Interviewer: A glycine, with no side chain at all, sits among the lysines and arginines of this site on a Litorimonas histidine kinase.

The target sequence is MSLRSVIRQNPNPLPVALPHDFLDEVVSKMVETGRNAVIVMESGTILRGIITDHDIIRAVHKTQSLGRSIESSKASDWMSHNVVTCDVSAKLNEVLKLMGRHKIRHIVAMDAGKPTAIISIRDILSKMHEQDELEVKVLRDLARSARVADVA

The starting minibinder, 66 residues long, is MKSEEEWAEELLSKNPYVFRFFLDELSSGEFDLDYVAEALAAFLEDYTDIPFSVEVIERIVRRYLQ

Backbone model:
Amino acid sequence: MSLRSVIRQNPNPLPVALPHDFLDEVVSKMVETGRNAVIVMESGTILRGIITDHDIIRAVHKTQSLGRSIESSKASDWMSHNVVTCDVSAKLNEVLKLMGRHKIRHIVAMDAGKPTAIISIRDILSKMHEQDELEVKVLRDLARSARVADVA
Amino acid sequence: MKSEEEWAEELLSKNPYVFRFFLDELSSGEFDLDYVAEALAAFLEDYTDIPFSVEVIERIVRRYLQ
């Protein structure tokens, strides 16, 4: 099972920012796409970095301690330069190993050398779950009934 | 009346592609336990709408590694 199969199941826009975009624009892209990460590209072809929701939280914390706002911070100031990429033909088990080694939750999927998607660990685990979904559906209904009783 | 831990463990046991992958990788030393526990908690929440605590998941995983 390959990374391409995850991309086909999650056909979302690839959220892209420029290095000089302000972080409030990056946050807007995350909200509009529903994605927790944005790639930073130069000239539409050069992958410079990635910004995650964790990077935004760190930026808000740091700028507040300096009496500043993220609205004056640029994507290039806060992006991670060590962007981890995988070809779309990569096997999901190998992608998960790569994520664990780098302690990352997002990777950039590459097709013919071009960024095509940002894939989260949750996207991959969702794809791996599909083969067991029938049995889990039965147990989920039972767990949900028990939880409702506990809350009430 | 099953506890949160008992329900979480049963759900993980029914998802061997996900659960056994992480147990094997933890045993090889390639993953941190806290990374795995967070990933599994998020996985269960996606499918059940139940926000299992990361600490509960961590306790389950520790038992399977011993």
């Amino acid at each position: 099972m390959s990374l391409r199969s995850v991309i086909r199941q999650n056909p979302n826009p690839l959220p892209v920012a420029l290095p000089h975009d302000f972080l409030d624009e990056v946050v807007s892209k995350m909200v509009e796409t529903g994605r927790n990460a944005v790639i930073v590209m130069e000239s539409g072809t050069i992958l410079r970095g990635i910004i995650t929701d964790h990077d935004i939280i760190r930026a808000v914390h740091k700028t507040q301690s300096l009496g500043r706002s993220i609205e004056s911070s640029k994507a290039s100031d806060w992006m991670s330069h060590n962007v981890v990429t995988c070809d779309v033909s990569a096997k999901l088990n190998e992608v998960l190993k790569l994520m664990g080694r780098h302690k990352i939750r997002h990777i950039v999927a590459m097709d013919a050398g071009k960024p095509t998607a940002i894939i989260s660990i949750r996207d991959i685990l969702s794809k791996m779950h599909e083969q067991d979904e029938l049995e889990v559906k039965v147990l989920r209904d039972l767990a949900r009934s028990a939880r409702v009783a506990d809350v009430a | 009346m099953k506890s949160e831990e008992e329900w979480a463990e049963e759900l993980l046991s029914k998802n061997p592609y996900v659960f056994r992958f992480f147990l094997d990788e933890l045993s090889s030393g390639e993953f941190d336990l806290d990374y795995v526990a967070e990933a599994l908690a998020a996985f269960l929440e996606d499918y059940t709408d139940i926000p299992f605590s990361v600490e509960v998941i961590e306790r389950i995983v520790r038992r399977y590694l011993q």

How do they meet?

Designer: Every structure and outcome here is computed, not measured. The binder's Phe31 and Tyr35 cover that glycine, the target's Gly100. Nearby, binder carboxylates meet the target's Lys97, Arg101, Lys103, Arg105 and Arg122, while nonpolar side chains rest against its Leu96 and Leu125. Each design is compared with the incumbent, the best so far.

Interviewer: Which way do the binder swaps glutamate 25 to proline and aspartate 32 to tyrosine move binding?

Designer: Sharply downward, in the prediction, with no reliable pose. Glu25 in helix 2 and Asp32 in the following loop normally form salt bridges with the target's Lys97 and Lys103. Both charges go, and proline may also distort the helix.

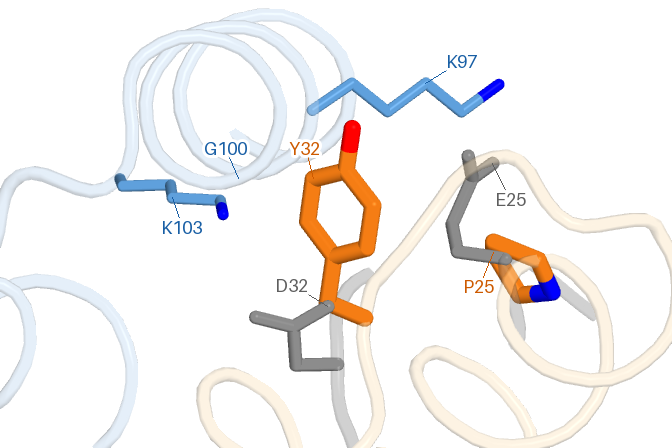
Aspartate 32 to tyrosine and glutamate 25 to proline near Lys97, Gly100 and Lys103, with old side chains gray, new ones orange and target residues blue. Here and below, any dashes link polar atoms that lie close in one sampled model; the description keeps to bonds found in a majority of the models.

Interviewer: Are tryptophan 7 to arginine and phenylalanine 22 to valine bad news?

Designer: Yes, predicted binding suffers badly, and the placement becomes uncertain. Trp7 in helix 1 lies against the target's Leu142, Ala143 and Ala146, and Phe22 in helix 2 against its Leu125. Either loss of nonpolar surface could be responsible.

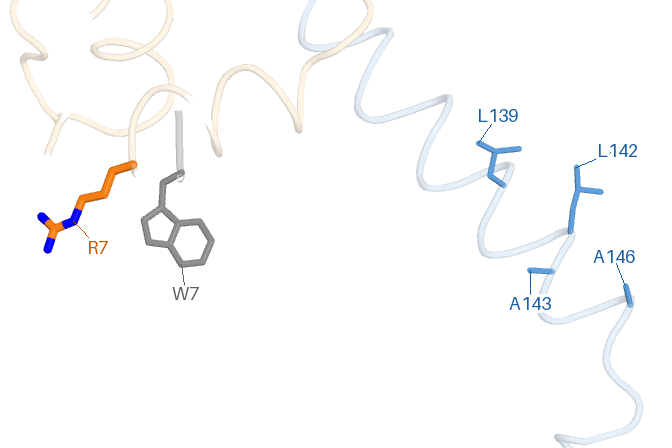
Tryptophan 7 to arginine beside the target's Leu139, Leu142, Ala143 and Ala146.

Interviewer: Say whether valine 18 to phenylalanine with alanine 42 to glutamate raises binding.

Designer: It does, as modelled, and this becomes the incumbent. In helix 2, Val18 touches only the target's Leu125, whereas Phe18 also reaches Met128 and His129. In helix 3, Glu42 keeps alanine's contact with the target's Arg122 and adds a salt bridge to Arg105. The pose shifts, and the binder's Tyr47 leaves the target's Ser126. Either swap, or both, may explain the gain.

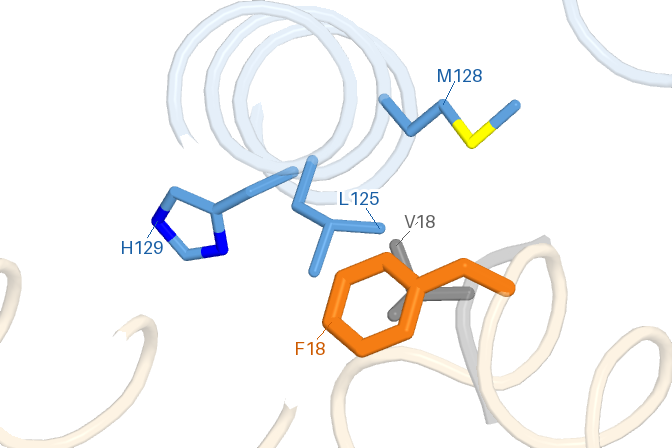
Valine 18 to phenylalanine beside the target's Leu125, Met128 and His129.

Interviewer: What does phenylalanine 21 to glutamate do?

Designer: It greatly weakens predicted binding, leaving no trustworthy pose. Phe21 in helix 2 spans the target's Asn93, Leu96 and Lys97. Despite that lysine, a short, charged side chain probably makes a poor cover for the leucine.

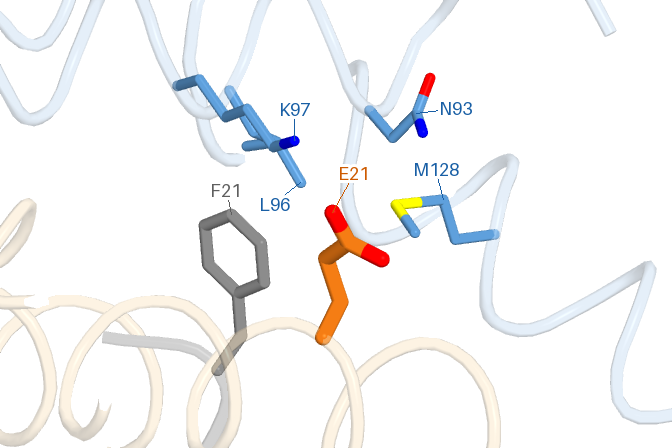
Phenylalanine 21 to glutamate near the target's Asn93, Leu96, Lys97 and Met128.

Interviewer: Would you expect glutamate 25 to aspartate and glutamate 38 to aspartate to loosen the hold?

Designer: Yes, the computed hold loosens drastically, and no clear pose emerges. Glu25 pairs with the target's Lys97, and Glu38 in helix 3 with its Arg105. Aspartate keeps the charge but is one carbon shorter, so reach may matter at one or both positions.

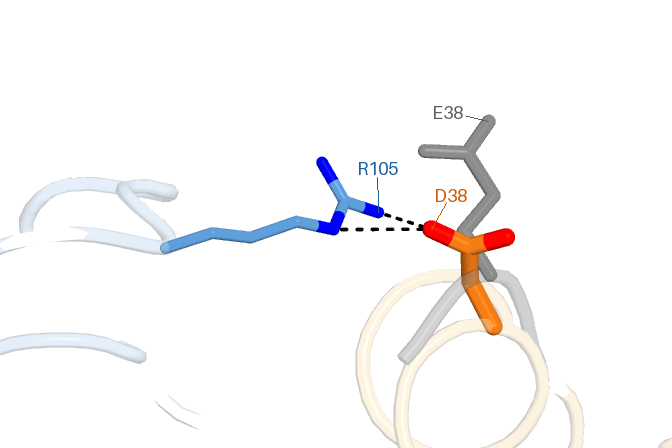
Glutamate 38 to aspartate beside the target's Arg105.

Interviewer: Does phenylalanine 31 to tyrosine give the target a stronger partner?

Designer: No, a weaker one is predicted. Phe31, in the loop, rests on the target's Lys97 and Gly100. Tyrosine keeps Gly100, trades Lys97 for Leu96, and hydrogen bonds to Leu96's backbone. That bond may not repay the cost of burying a hydroxyl.

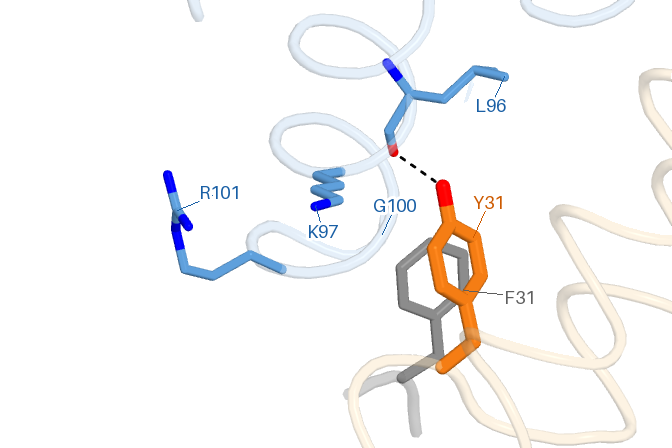
Phenylalanine 31 to tyrosine near the target's Leu96, Lys97, Gly100 and Arg101.

Interviewer: In what direction do phenylalanine 31 to tryptophan and glutamate 38 to tryptophan take binding?

Designer: Steeply downward, by prediction. Trp31 adds the target's Leu96 to the old contacts, and Trp38 lies against its Arg105 and Ile121 but cannot form glutamate's salt bridge. The binder's Glu42 gains a bridge to the target's Arg122, yet the extra contacts don't compensate. Lost charge or excess bulk could explain it.

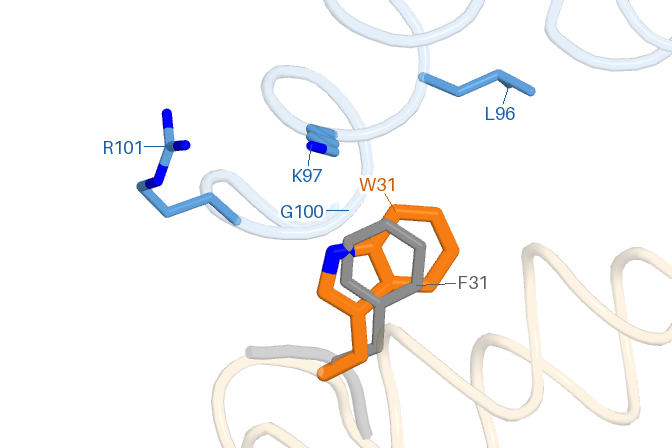
Phenylalanine 31 to tryptophan near the target's Leu96, Lys97, Gly100 and Arg101, with the old binder laid onto the new pose.

Interviewer: Is glutamate 30 to aspartate bad news?

Designer: No, predicted binding is about the same, so the incumbent stays. Its Glu30, in the loop, only grazes the target's Arg101, and aspartate just brushes Gly100 and Arg101. There seems little to lose here.

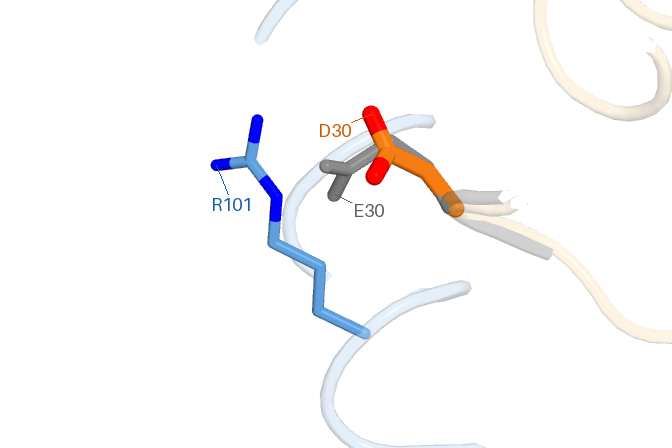
Glutamate 30 to aspartate beside the target's Arg101.

Interviewer: Tell me whether glutamate 38 to glutamine with glutamate 42 to lysine raises binding.

Designer: It doesn't; predicted binding falls far, without a dependable pose. Both helix 3 glutamates bridge to the target's Arg105. Neutralizing one and reversing the other probably turns attraction into repulsion, especially with its Arg122 nearby.

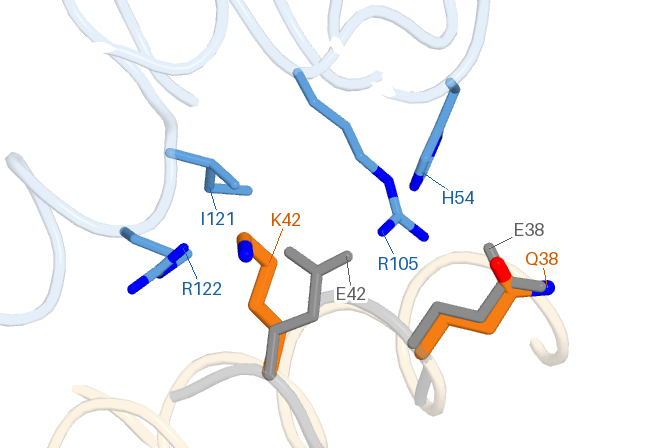
Glutamate 42 to lysine and glutamate 38 to glutamine, laid onto the earlier pose, near the target's Arg105, Ile121 and Arg122.

Interviewer: What does phenylalanine 22 to isoleucine do?

Designer: It severely weakens modelled binding, and the pose is unresolved. Phe22 sits against the target's Leu125. Isoleucine, like valine earlier, is nonpolar but smaller and branched near the backbone, so the ring's size or shape seems to matter.

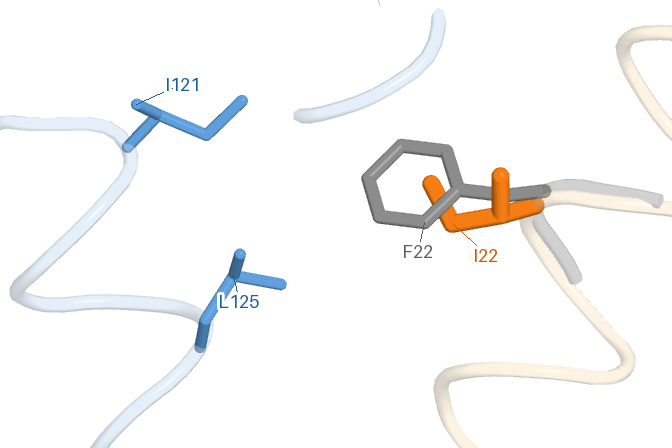
Phenylalanine 22 to isoleucine, laid onto the earlier pose, near the target's Ile121 and Leu125.

Interviewer: Would glutamate 25 to leucine and tyrosine 47 to asparagine loosen the hold?

Designer: Yes, greatly, in a prediction that can't place the binder with confidence. Leucine cannot replace the salt bridge to the target's Lys97, and asparagine lacks the ring that Tyr47, in helix 3, sets against its His129. Their effects can't be separated.

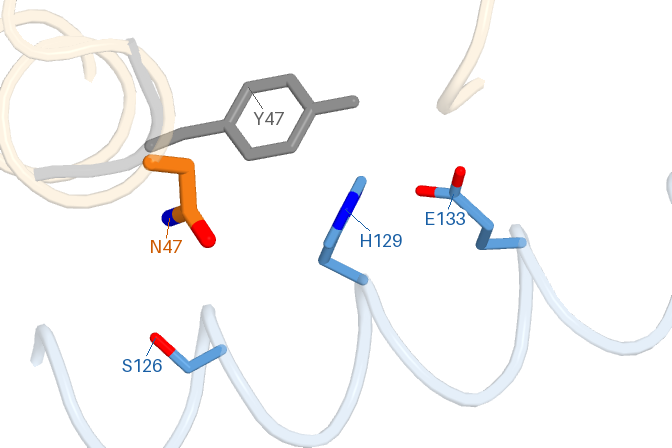
Tyrosine 47 to asparagine, laid onto the earlier pose, near the target's Ser126, His129 and Glu133.

Interviewer: Do phenylalanine 31 to tyrosine and phenylalanine 43 to alanine make a stronger partner?

Designer: No, a far weaker one is predicted, with no convincing pose. Tyr31 alone does less harm, so stripping Phe43's ring in helix 3 from the target's Leu125 and His129 probably adds to the damage.

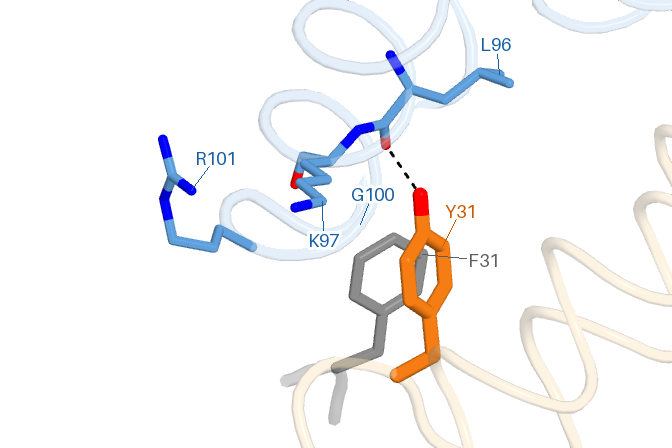
Phenylalanine 31 to tyrosine beside the target's Leu96, Lys97, Gly100 and Arg101.

Interviewer: Where do phenylalanine 21 to methionine and glutamate 25 to serine send binding?

Designer: Far downward, as computed. Methionine keeps the target's Leu96 but lets go of Asn93 and Lys97, while serine hardly reaches Lys97 and forms no salt bridge. Together they leave that lysine with much less cover. The binder's Glu42 also loses the target's Arg122.

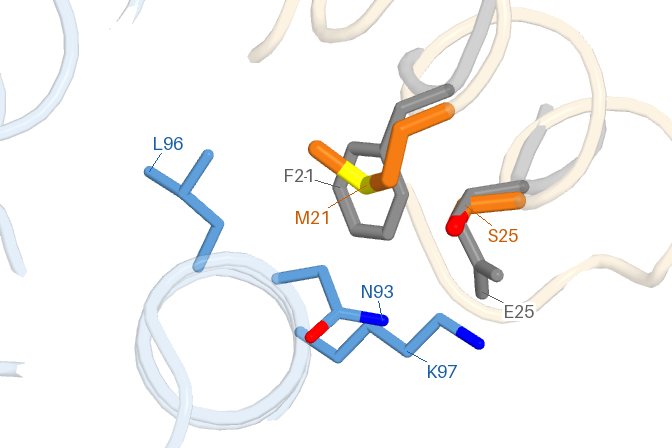
Phenylalanine 21 to methionine and glutamate 25 to serine near the target's Asn93, Leu96 and Lys97.

Interviewer: Is phenylalanine 43 to asparagine bad news?

Designer: Yes, predicted binding suffers heavily. Asparagine still touches the target's Leu125, but replaces the ring's packing on His129 with a hydrogen bond. The pose shifts, and the binder's Glu30 bridges to the target's Arg101. Those polar gains apparently can't replace a broad nonpolar surface.

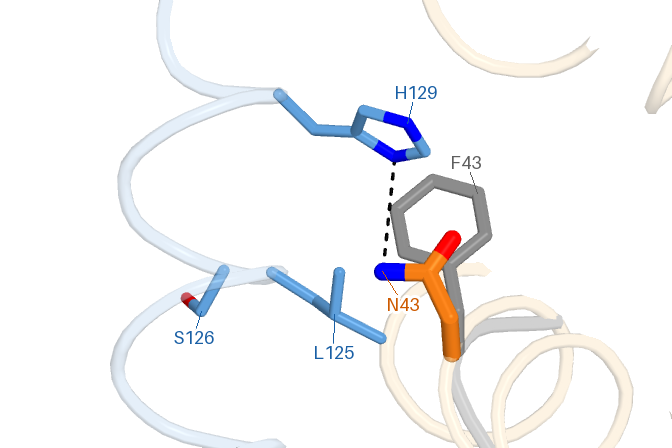
Phenylalanine 43 to asparagine near the target's Leu125, Ser126 and His129, with the old binder laid onto the new pose.

Interviewer: Say whether phenylalanine 31 to serine raises binding.

Designer: It doesn't; it lowers predicted binding. Serine loses the target's Lys97 and only skims Gly100. The binder also loses Glu25's salt bridge and Phe18's contact with the target's His129. Since tyrosine falls short too, this spot seems to prefer a ring without a hydroxyl.

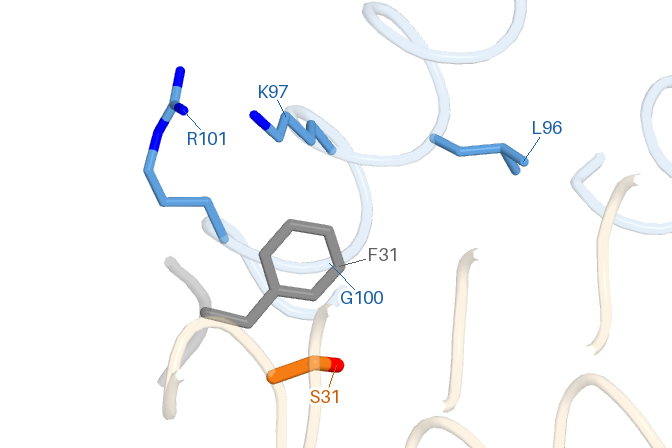
Phenylalanine 31 to serine near the target's Leu96, Lys97, Gly100 and Arg101.

Interviewer: What does tyrosine 17 to threonine do?

Designer: It greatly strengthens predicted binding, making a new incumbent. Early in helix 2, Tyr17 touches the target's Met128 and hydrogen bonds through its backbone to Asp132. Threonine keeps both and adds another hydrogen bond to Asp132, though the binder's Phe18 slips off the target's His129. A hydroxyl held close to the backbone probably suits that carboxylate.

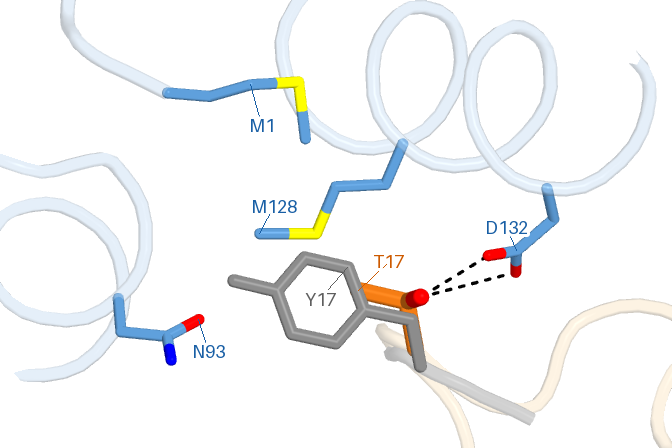
Tyrosine 17 to threonine near the target's Met1, Asn93, Met128 and Asp132.

Interviewer: Which design is best overall?

Designer: That one, carrying Thr17, Phe18 and Glu42. Its modelled interface is confident, and its predicted binding is far better than the start's.

Its sequence is MKSEEEWAEELLSKNPTFFRFFLDELSSGEFDLDYVAEALAEFLEDYTDIPFSVEVIERIVRRYLQ

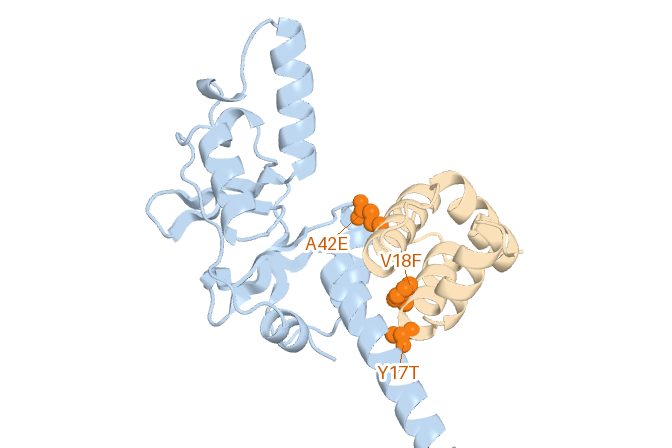
The whole final complex, with the target pale blue, the binder pale orange and side chains that differ from the start as orange spheres.

Interviewer: What does this target want from a binder?

Designer: The predictions favor phenylalanines at binder positions 21 and 31, over the target's Leu96, Lys97 and Gly100, and at 22 and 43, around its Leu125. They favor threonine at 17, facing the target's Asp132.

With less certainty, because these are only changed in pairs, they favor Phe18, Tyr47 and acids facing the target's basic residues: Glu25 at Lys97, Asp32 at Lys103, and Glu38 and Glu42 at Arg105. The binder's Tyr35 also covers Gly100 and hydrogen bonds to the target's Ile104 backbone, but is never varied. Position 30 accepts either acid.

They argue against shrinking those phenylalanines or making them polar, even for a new hydrogen bond, and against shortening, neutralizing or reversing the bridging acids.